Redesigning a nanobody against a CoA-binding protein, one round at a time

The target is a CoA-binding protein from the Terrabacteria group, and the stretch used here may be only one domain of it. Its sequence is: MANAIAVIGASSNPRKYGNIALKAWRETPWTVYAVNPREDEIEGTPAYDSVLDIPGEVDFATLYVPPRVGFEVADEVIEKGVGAVYLNPGTESPELRRKLEDAGIEVIEACSIIASRQFR

The binder is a nanobody, a single antibody domain that reaches its target mainly through three loops, CDR1, CDR2 and CDR3. It starts as: QVQLVESGGGLVQAGDSLRLSCAASGRTNGILYAGWFRQAPGKERERVASINILEFKIDYADSVKGRFTISRDNAKRTLYLQMNTLKPEDTAVYYCAARRGLGDTYWGQGTQVTVSS

Backbone model:
Amino acid sequence: MANAIAVIGASSNPRKYGNIALKAWRETPWTVYAVNPREDEIEGTPAYDSVLDIPGEVDFATLYVPPRVGFEVADEVIEKGVGAVYLNPGTESPELRRKLEDAGIEVIEACSIIASRQFR
Amino acid sequence: QVQLVESGGGLVQAGDSLRLSCAASGRTNGILYAGWFRQAPGKERERVASINILEFKIDYADSVKGRFTISRDNAKRTLYLQMNTLKPEDTAVYYCAARRGLGDTYWGQGTQVTVSS
Repeated sequence: MANAIAVIGASSNPRKYGNIALKAWRETPWTVYAVNPREDEIEGTPAYDSVLDIPGEVDFATLYVPPRVGFEVADEVIEKGVGAVYLNPGTESPELRRKLEDAGIEVIEACSIIASRQFR
Repeated sequence: QVQLVESGGGLVQAGDSLRLSCAASGRTNGILYAGWFRQAPGKERERVASINILEFKIDYADSVKGRFTISRDNAKRTLYLQMNTLKPEDTAVYYCAARRGLGDTYWGQGTQVTVSS
């Protein structure tokens, strides 16, 4: 089974980083899931309302949402049991980092688009 | 919970090769670090080889570089250690280890490797 990543804040708008990230990770061997409760489909794949709706397990999550939305979805990310979360620029906050780390999740404050290149 | 089961150990002569396997079962998602450790009688457990999945990096102990190769088969959820050119000093119980995020490390029960001169 390939590793899996959830793009939380994925978007069908090609100018948004959530769209660019989805496409970047699809260039890796990873299974890539899109999460956006406002869309049914993004770039030819289903978009899930929540990371909890993804069928199967998820290794990483990457957040492309404002910090307050990231804090609101953090409980779902924790319940899903991912091992690491990318907090992309504009998503990070000390409170969100602390919440995730207290739950045993490794937090990477970095651009996951750049990070995806390591797995090509 | 993750369960790890090693296999492939045994008694061999110096210069021989062995391949160790570590089968993972249970909730294996989110494992960021996996590796092989060994413990010889009277010594502390030491790292032999490790994979950092998050950074896509592999590290080896100096004593095994060029002789041992760590690898994964994701479809089988299995970690391997190919051990070539074995020496009596490689005699130890070999343990598979894995860690999810910042949480606990999971360990196998170990497999004995004995290298006679």

Residues are numbered sequentially along each chain. The site mixes greasy and charged surface. The target's F60, A84 and I108 lie in strands, close to the acidic E106. Loops bring E57, D59, G81 and G104, while F119 sits in a helix. In the starting pose, the binder's L32 and L54 cover the greasy strands, Y33 meets E106, and L102 packs around G104 and I105.

All structures and binding outcomes here are computed, not measured, so read every effect as a prediction. Each round tests a set of changes on the running best, which at first is the starting design.

Problem: Can you tell me whether N29P (CDR1), E55L and F56G (CDR2) and R100K (CDR3), made together, improve or worsen binding to the target?

Solution: They improve it, by a large predicted margin, and all four carry forward. P29 still packs on the target's E57 but gives up the hydrogen bond N29's side chain made to the backbone of G81. K100 keeps the one R100 made there. G56 loses F56's packing on F119, and L55 only grazes I108 and Q118. Elsewhere, the binder's R27 now forms salt bridges with E57 and D59, and L54 reaches W30. Those new charge pairs may help, but the round can't credit any single change.

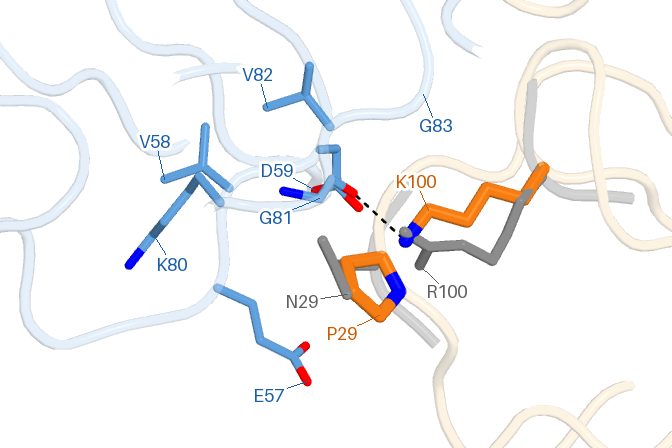
N29P and R100K beside the target's E57, D59 and G81, with the old side chains gray, the new ones orange and the target's residues blue. Each close-up shows one of several predicted models, with close polar atoms joined by dashes; the discussion ignores those that don't recur across predictions.

Problem: What happens to binding in the variant with P29N (CDR1), G56Q (CDR2) and K100N (CDR3)?

Solution: It likely goes down, and far down, so the running best stays. Before the changes, P29 packs on E57, G56 lies near Q118, and K100's side chain hydrogen-bonds to the backbone of G81. Afterward the model can't place the binder reliably, so there are no new contacts to interpret. Asparagine is shorter than lysine and uncharged, which may cost the link to G81.

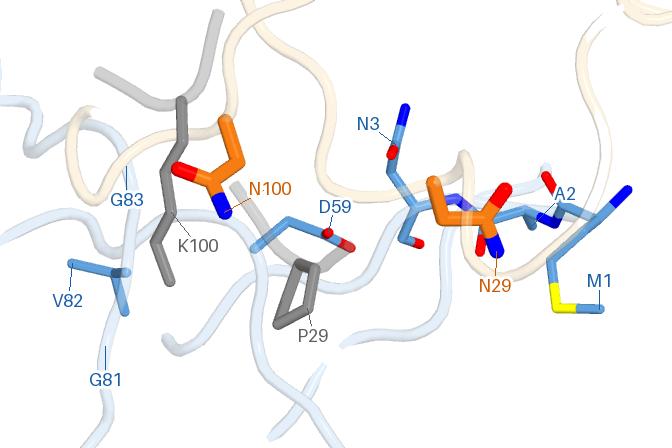
P29N and K100N near the target's N3, D59 and G81, with the variant laid onto the earlier design's pose.

Problem: How does the variant with G30N and L32K (CDR1) and L54R (CDR2) stack up against the running best on binding?

Solution: Far behind it, by prediction, and the changes are dropped. In the running best, G30's backbone hydrogen-bonds to D59, L32 packs on F60, A84 and E106, and L54 covers W30, F60, Y86, I108 and F119. The variant settles in a different pose. There K32 pairs with the target's D49, R54 pairs with D53 and packs on L52, and N30 holds nothing steadily. Two positive charges probably suit the greasy patch poorly and find acidic partners elsewhere.

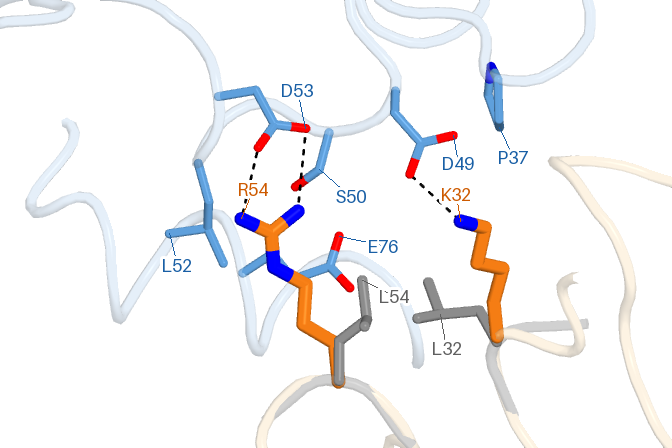
L54R and L32K near the target's D49, L52 and D53, with the old binder laid onto the new pose.

Problem: Is the variant with P29R and I31E (CDR1), L54W (CDR2) and L102T (CDR3) a stronger binder than the running best?

Solution: No, it is predicted to be much weaker, and the running best is unchanged. P29 had packed on E57, I31 had brushed F60, and L54 had filled the patch around W30 and F60. L102 had packed on E101, G104, I105 and E106. None of the replacements has a position firm enough to read. Threonine is smaller and more polar than leucine, so L102T may weaken that packing, though the four changes can't be separated.

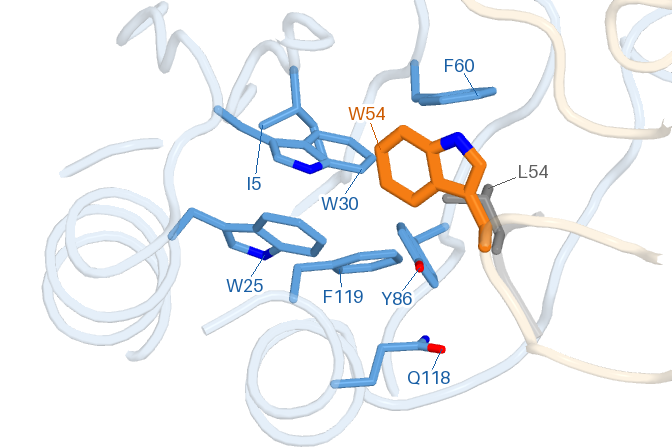
L54W near the target's W30, F60, Y86 and F119, with the variant laid onto the earlier design's pose.

Problem: Tell me whether the variant with R27H (CDR1) and L102F and G103Q (CDR3) gains or loses affinity for the target.

Solution: It loses affinity, and the predicted loss is large; nothing carries forward. R27 had packed on M1 and formed salt bridges with E57 and D59. L102 had packed around G104 and I105, with its backbone bonded to that of G104, and G103 sat lightly against G104. The new arrangement is too uncertain to describe. Histidine is usually mostly uncharged at neutral pH, so it may be a weaker partner for two acids.

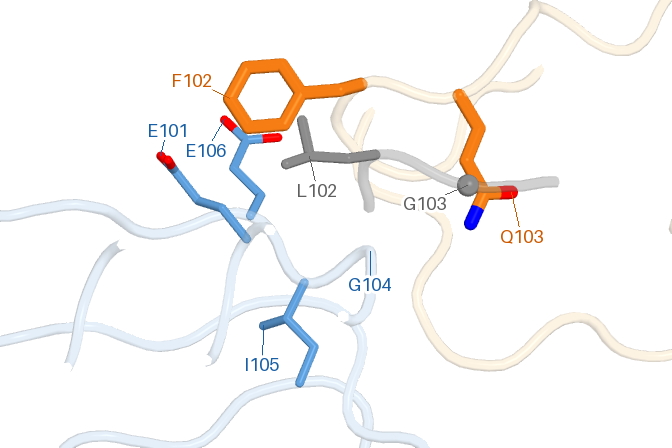
L102F and G103Q beside the target's E101, G104, I105 and E106.

Problem: Can you tell me whether R27L and G30V (CDR1), G56R (CDR2) and G101R (CDR3) improve or worsen binding to the target?

Solution: They worsen it severely, according to the model, so the running best holds. R27 had bridged E57 and D59, and G30's backbone had bonded to D59. G56 had sat near Q118, and G101 had lightly touched G83, G104 and E106. With the changes, no trustworthy placement emerges. Leucine has no charge and can't replace arginine's salt bridges, a likely part of the loss.

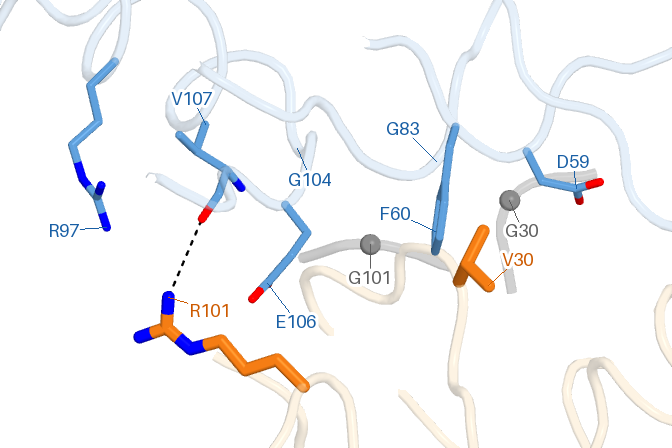
G30V and G101R near the target's D59, G83, G104 and E106.

Problem: What happens to binding in the variant with L32N (CDR1), K57S (CDR2) and D104P (CDR3)?

Solution: It likely goes up, by a clear margin, and this becomes the running best. N32 still packs on F60 and A84, and now hydrogen-bonds to E106 where L32 only packed. Nearby, N52 also bonds to E106, I53 packs on F119, and L54 adds A84, while Y33 lets go of E106. Positions 57 and 104 have no steady contact before or after. Asparagine's polar side chain probably suits the acidic E106 better than leucine's does, though the gain belongs to the whole set.

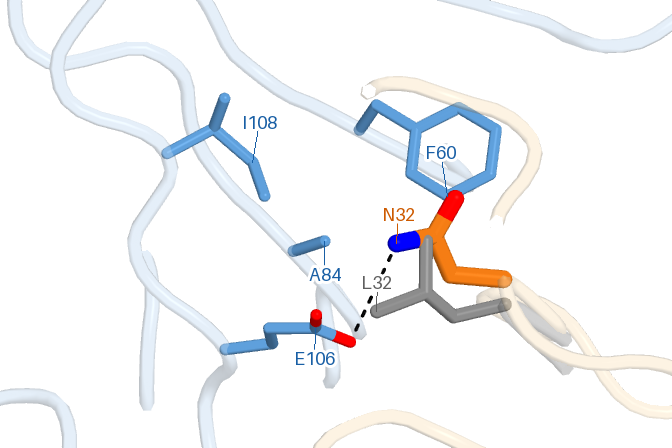
L32N beside the target's F60, A84, E106 and I108.

Problem: How does the variant with P29K and I31V (CDR1) and L102F (CDR3) stack up against the running best on binding?

Solution: Far behind it, by prediction, and the running best stays. P29 had packed on E57, I31 had skimmed F60, and L102 had packed on E101, G104, I105 and E106. The modelled interface is no longer dependable. Charge doesn't explain this, since lysine could in principle suit E57. Phenylalanine's flat ring may fit less well than leucine around G104, but that remains a guess.

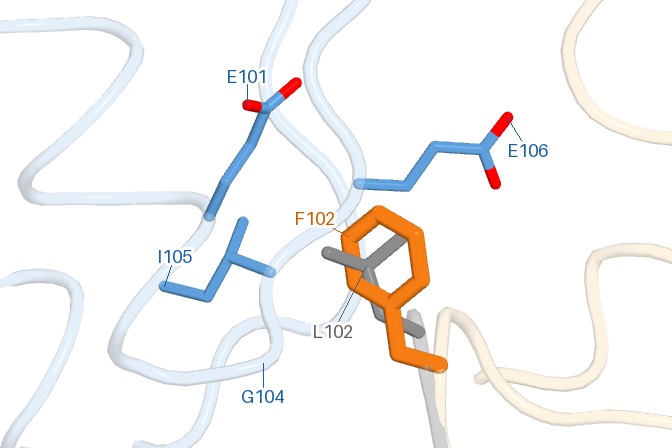
L102F beside the target's E101, G104, I105 and E106.

Problem: Is the variant with R27H (CDR1), G56T (CDR2) and K100P (CDR3) a stronger binder than the running best?

Solution: No, it is expected to be far weaker, and all three changes are set aside. R27 had paired with E57 and D59, and G56's backbone had hydrogen-bonded to Q118. K100 had packed on G83 while its side chain bonded to the backbone of G81. The model offers no firm replacement for these contacts. Proline's side chain can't hydrogen-bond, so K100P probably gives up the link to G81.

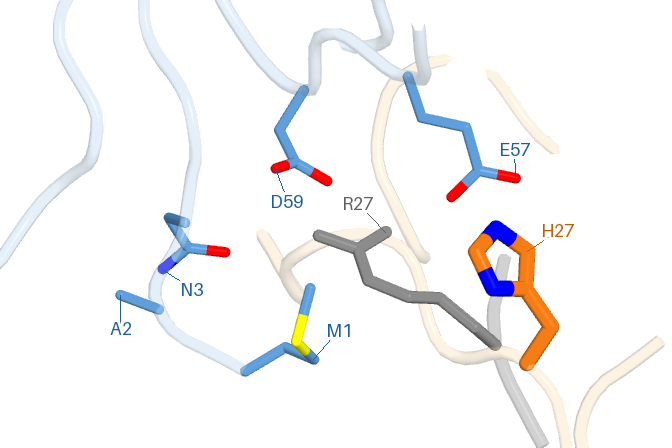
R27H near the target's M1, E57 and D59, with the variant laid onto the earlier design's pose.

Problem: Tell me whether the variant with R27I and I31V (CDR1) and G101P (CDR3) gains or loses affinity for the target.

Solution: It loses affinity, heavily, in the prediction, and the running best is kept. R27's salt bridges with E57 and D59 were the strongest contacts at these three positions. I31 only skimmed F60, and G101 lightly met G83, G104 and E106. How the variant would sit is unclear. Isoleucine carries no charge, so the loss of those salt bridges is a plausible contributor.

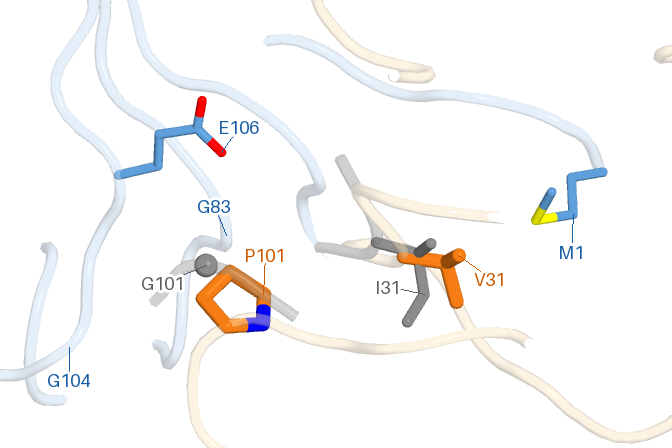
G101P and I31V near the target's M1, G83, G104 and E106.

Problem: Can you tell me whether R27T (CDR1), I53R (CDR2) and G101Y (CDR3) improve or worsen binding to the target?

Solution: They worsen it, again by a large predicted amount, and none is kept. R27 had held E57 and D59, I53 had packed on W30 and F119, and G101 had rested near G83, G104 and E106. The model can't say with confidence where the new side chains go. Arginine puts a charge where I53 had offered a greasy surface to two aromatic residues, which may be costly.

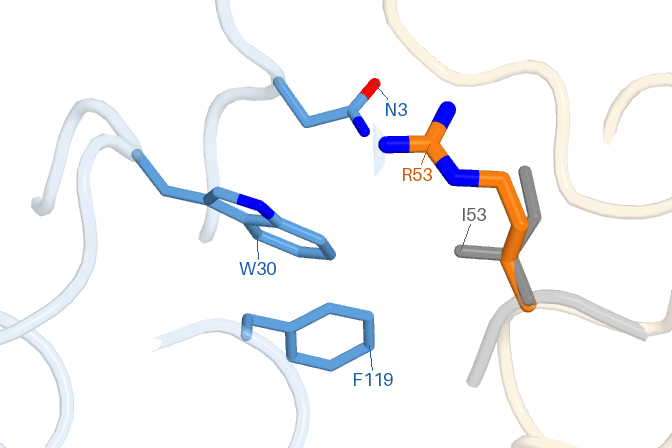
I53R near the target's N3, W30 and F119, with the variant laid onto the earlier design's pose.

Problem: What happens to binding in the variant with L54I (CDR2) and G101K and L102V (CDR3)?

Solution: It likely drops a long way, so the running best remains. L54 had packed on W30, F60, A84, Y86 and I108, with its backbone bonded to Y86 and Q118. L102 had packed around G104 and I105, and G101 had lain close to G83. No reliable pose replaces them. Isoleucine and valine are still greasy, so lost greasiness is a poor explanation. Their different shapes may matter, but G101K changes at the same time.

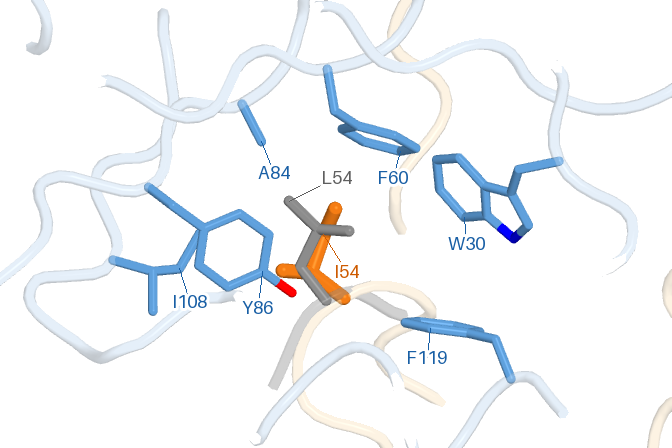
L54I beside the target's W30, F60, A84, Y86, I108 and F119.

Problem: How does the variant with Y33V (CDR1), I58T (CDR2) and T105F (CDR3) stack up against the running best on binding?

Solution: Ahead of it, by a plain predicted margin, and all three changes carry forward. The contacts explain little. Y33 had no steady hold on the target, and V33 merely comes near E106. Positions 58 and 105 stay without steady contact both before and after. The benefit may be indirect, but nothing here shows how.

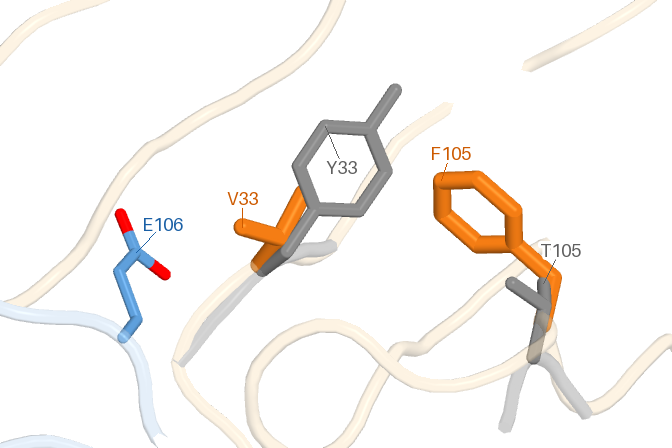
Y33V and T105F near the target's E106.

Problem: Is the variant with G56S (CDR2) and G101R and G103Y (CDR3) a stronger binder than the running best?

Solution: No, it is predicted to be much weaker, and the running best stands. All three glycines had sat close to the target with only light contact: G56 by Q118, G101 by G83, G104 and E106, and G103 by G104. The variant's pose can't be trusted. Glycine has no side chain, so adding bulk at such close points may crowd the interface.

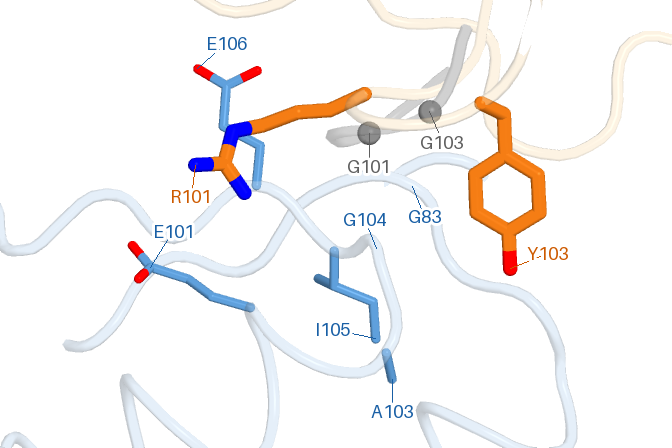
G101R and G103Y near the target's G83, E101, G104, I105 and E106.

Problem: Tell me whether the variant with P29N and N32L (CDR1) and K100R and L102R (CDR3) gains or loses affinity for the target.

Solution: It loses affinity, a clear predicted drop but not an extreme one, and the running best is retained. This time the contacts are readable. N29 packs on E57 and bonds to the backbones of V58 and G81. R100 keeps K100's bond to G81, and R102 keeps L102's packing while adding salt bridges with E101 and E106. Against that, R27 loses E57 and D59, and both N32 and N52 lose their bonds to E106. Those lost polar links may outweigh the new ones.

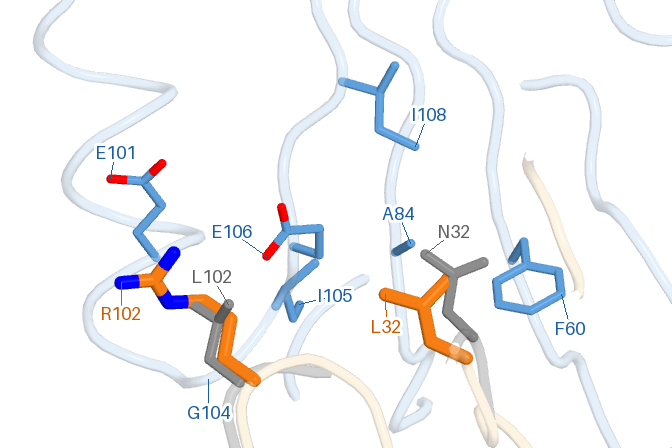
L102R and N32L near the target's F60, A84, E101, G104 and E106.

Problem: Can you tell me whether P29S (CDR1), L55S and G56K (CDR2) and G101Q (CDR3) improve or worsen binding to the target?

Solution: They worsen it greatly, in the model's view, and nothing carries forward. P29 had packed on E57 and L55 on I108, while G56 and G101 had lain close to Q118 and G83. The changed interface can't be read with confidence. Serine is smaller and more polar than leucine, so L55S probably loses packing on I108, though it is only one change of four.

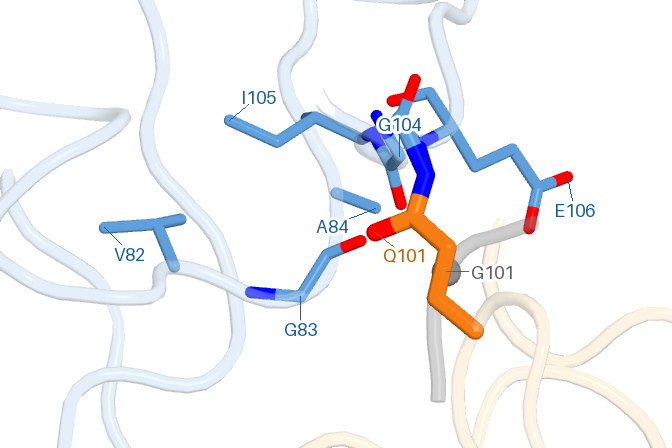
G101Q near the target's G83, A84, G104, I105 and E106.

The best design overall is the one that took on Y33V, I58T and T105F. It is predicted to bind far better than the start, through a confidently modelled interface. Its sequence is: QVQLVESGGGLVQAGDSLRLSCAASGRTPGINVAGWFRQAPGKERERVASINILLGSTDYADSVKGRFTISRDNAKRTLYLQMNTLKPEDTAVYYCAARKGLGPFYWGQGTQVTVSS

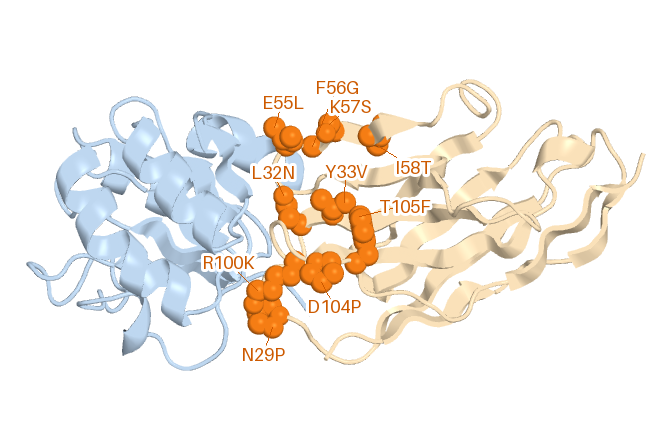
The whole final complex, with the target pale blue, the binder pale orange and the side chains that differ from the start shown as orange spheres.

What does this target want from a binder? The predictions favor a greasy CDR2 center. L54 covers W30, F60, A84, Y86 and I108, with I53 on F119 and L55 on I108. Arginine at 53 or 54 and serine at 55 all appear in losing sets.

Around that center, they favor polar and charged partners. R27 pairs with E57 and D59, and every replacement tried there came with a large loss. N32 and N52 bond to E106, and R99 forms a salt bridge with it. At position 100, a long, positive side chain keeps the bond to the backbone of G81. Lysine and arginine both manage it, while the sets with asparagine or proline fare badly.

L102 looks best left as leucine. Threonine, phenylalanine and valine all sit in sets with large losses, and arginine's added salt bridges came with a weaker design overall. P29 serves well against E57, although asparagine can also pack there.

Finally, be wary of adding side chains at G101, where every substitution tried came with a large loss, and at G56 once it is glycine. Most changes were tested in groups, so these are leanings to test one at a time, not settled rules.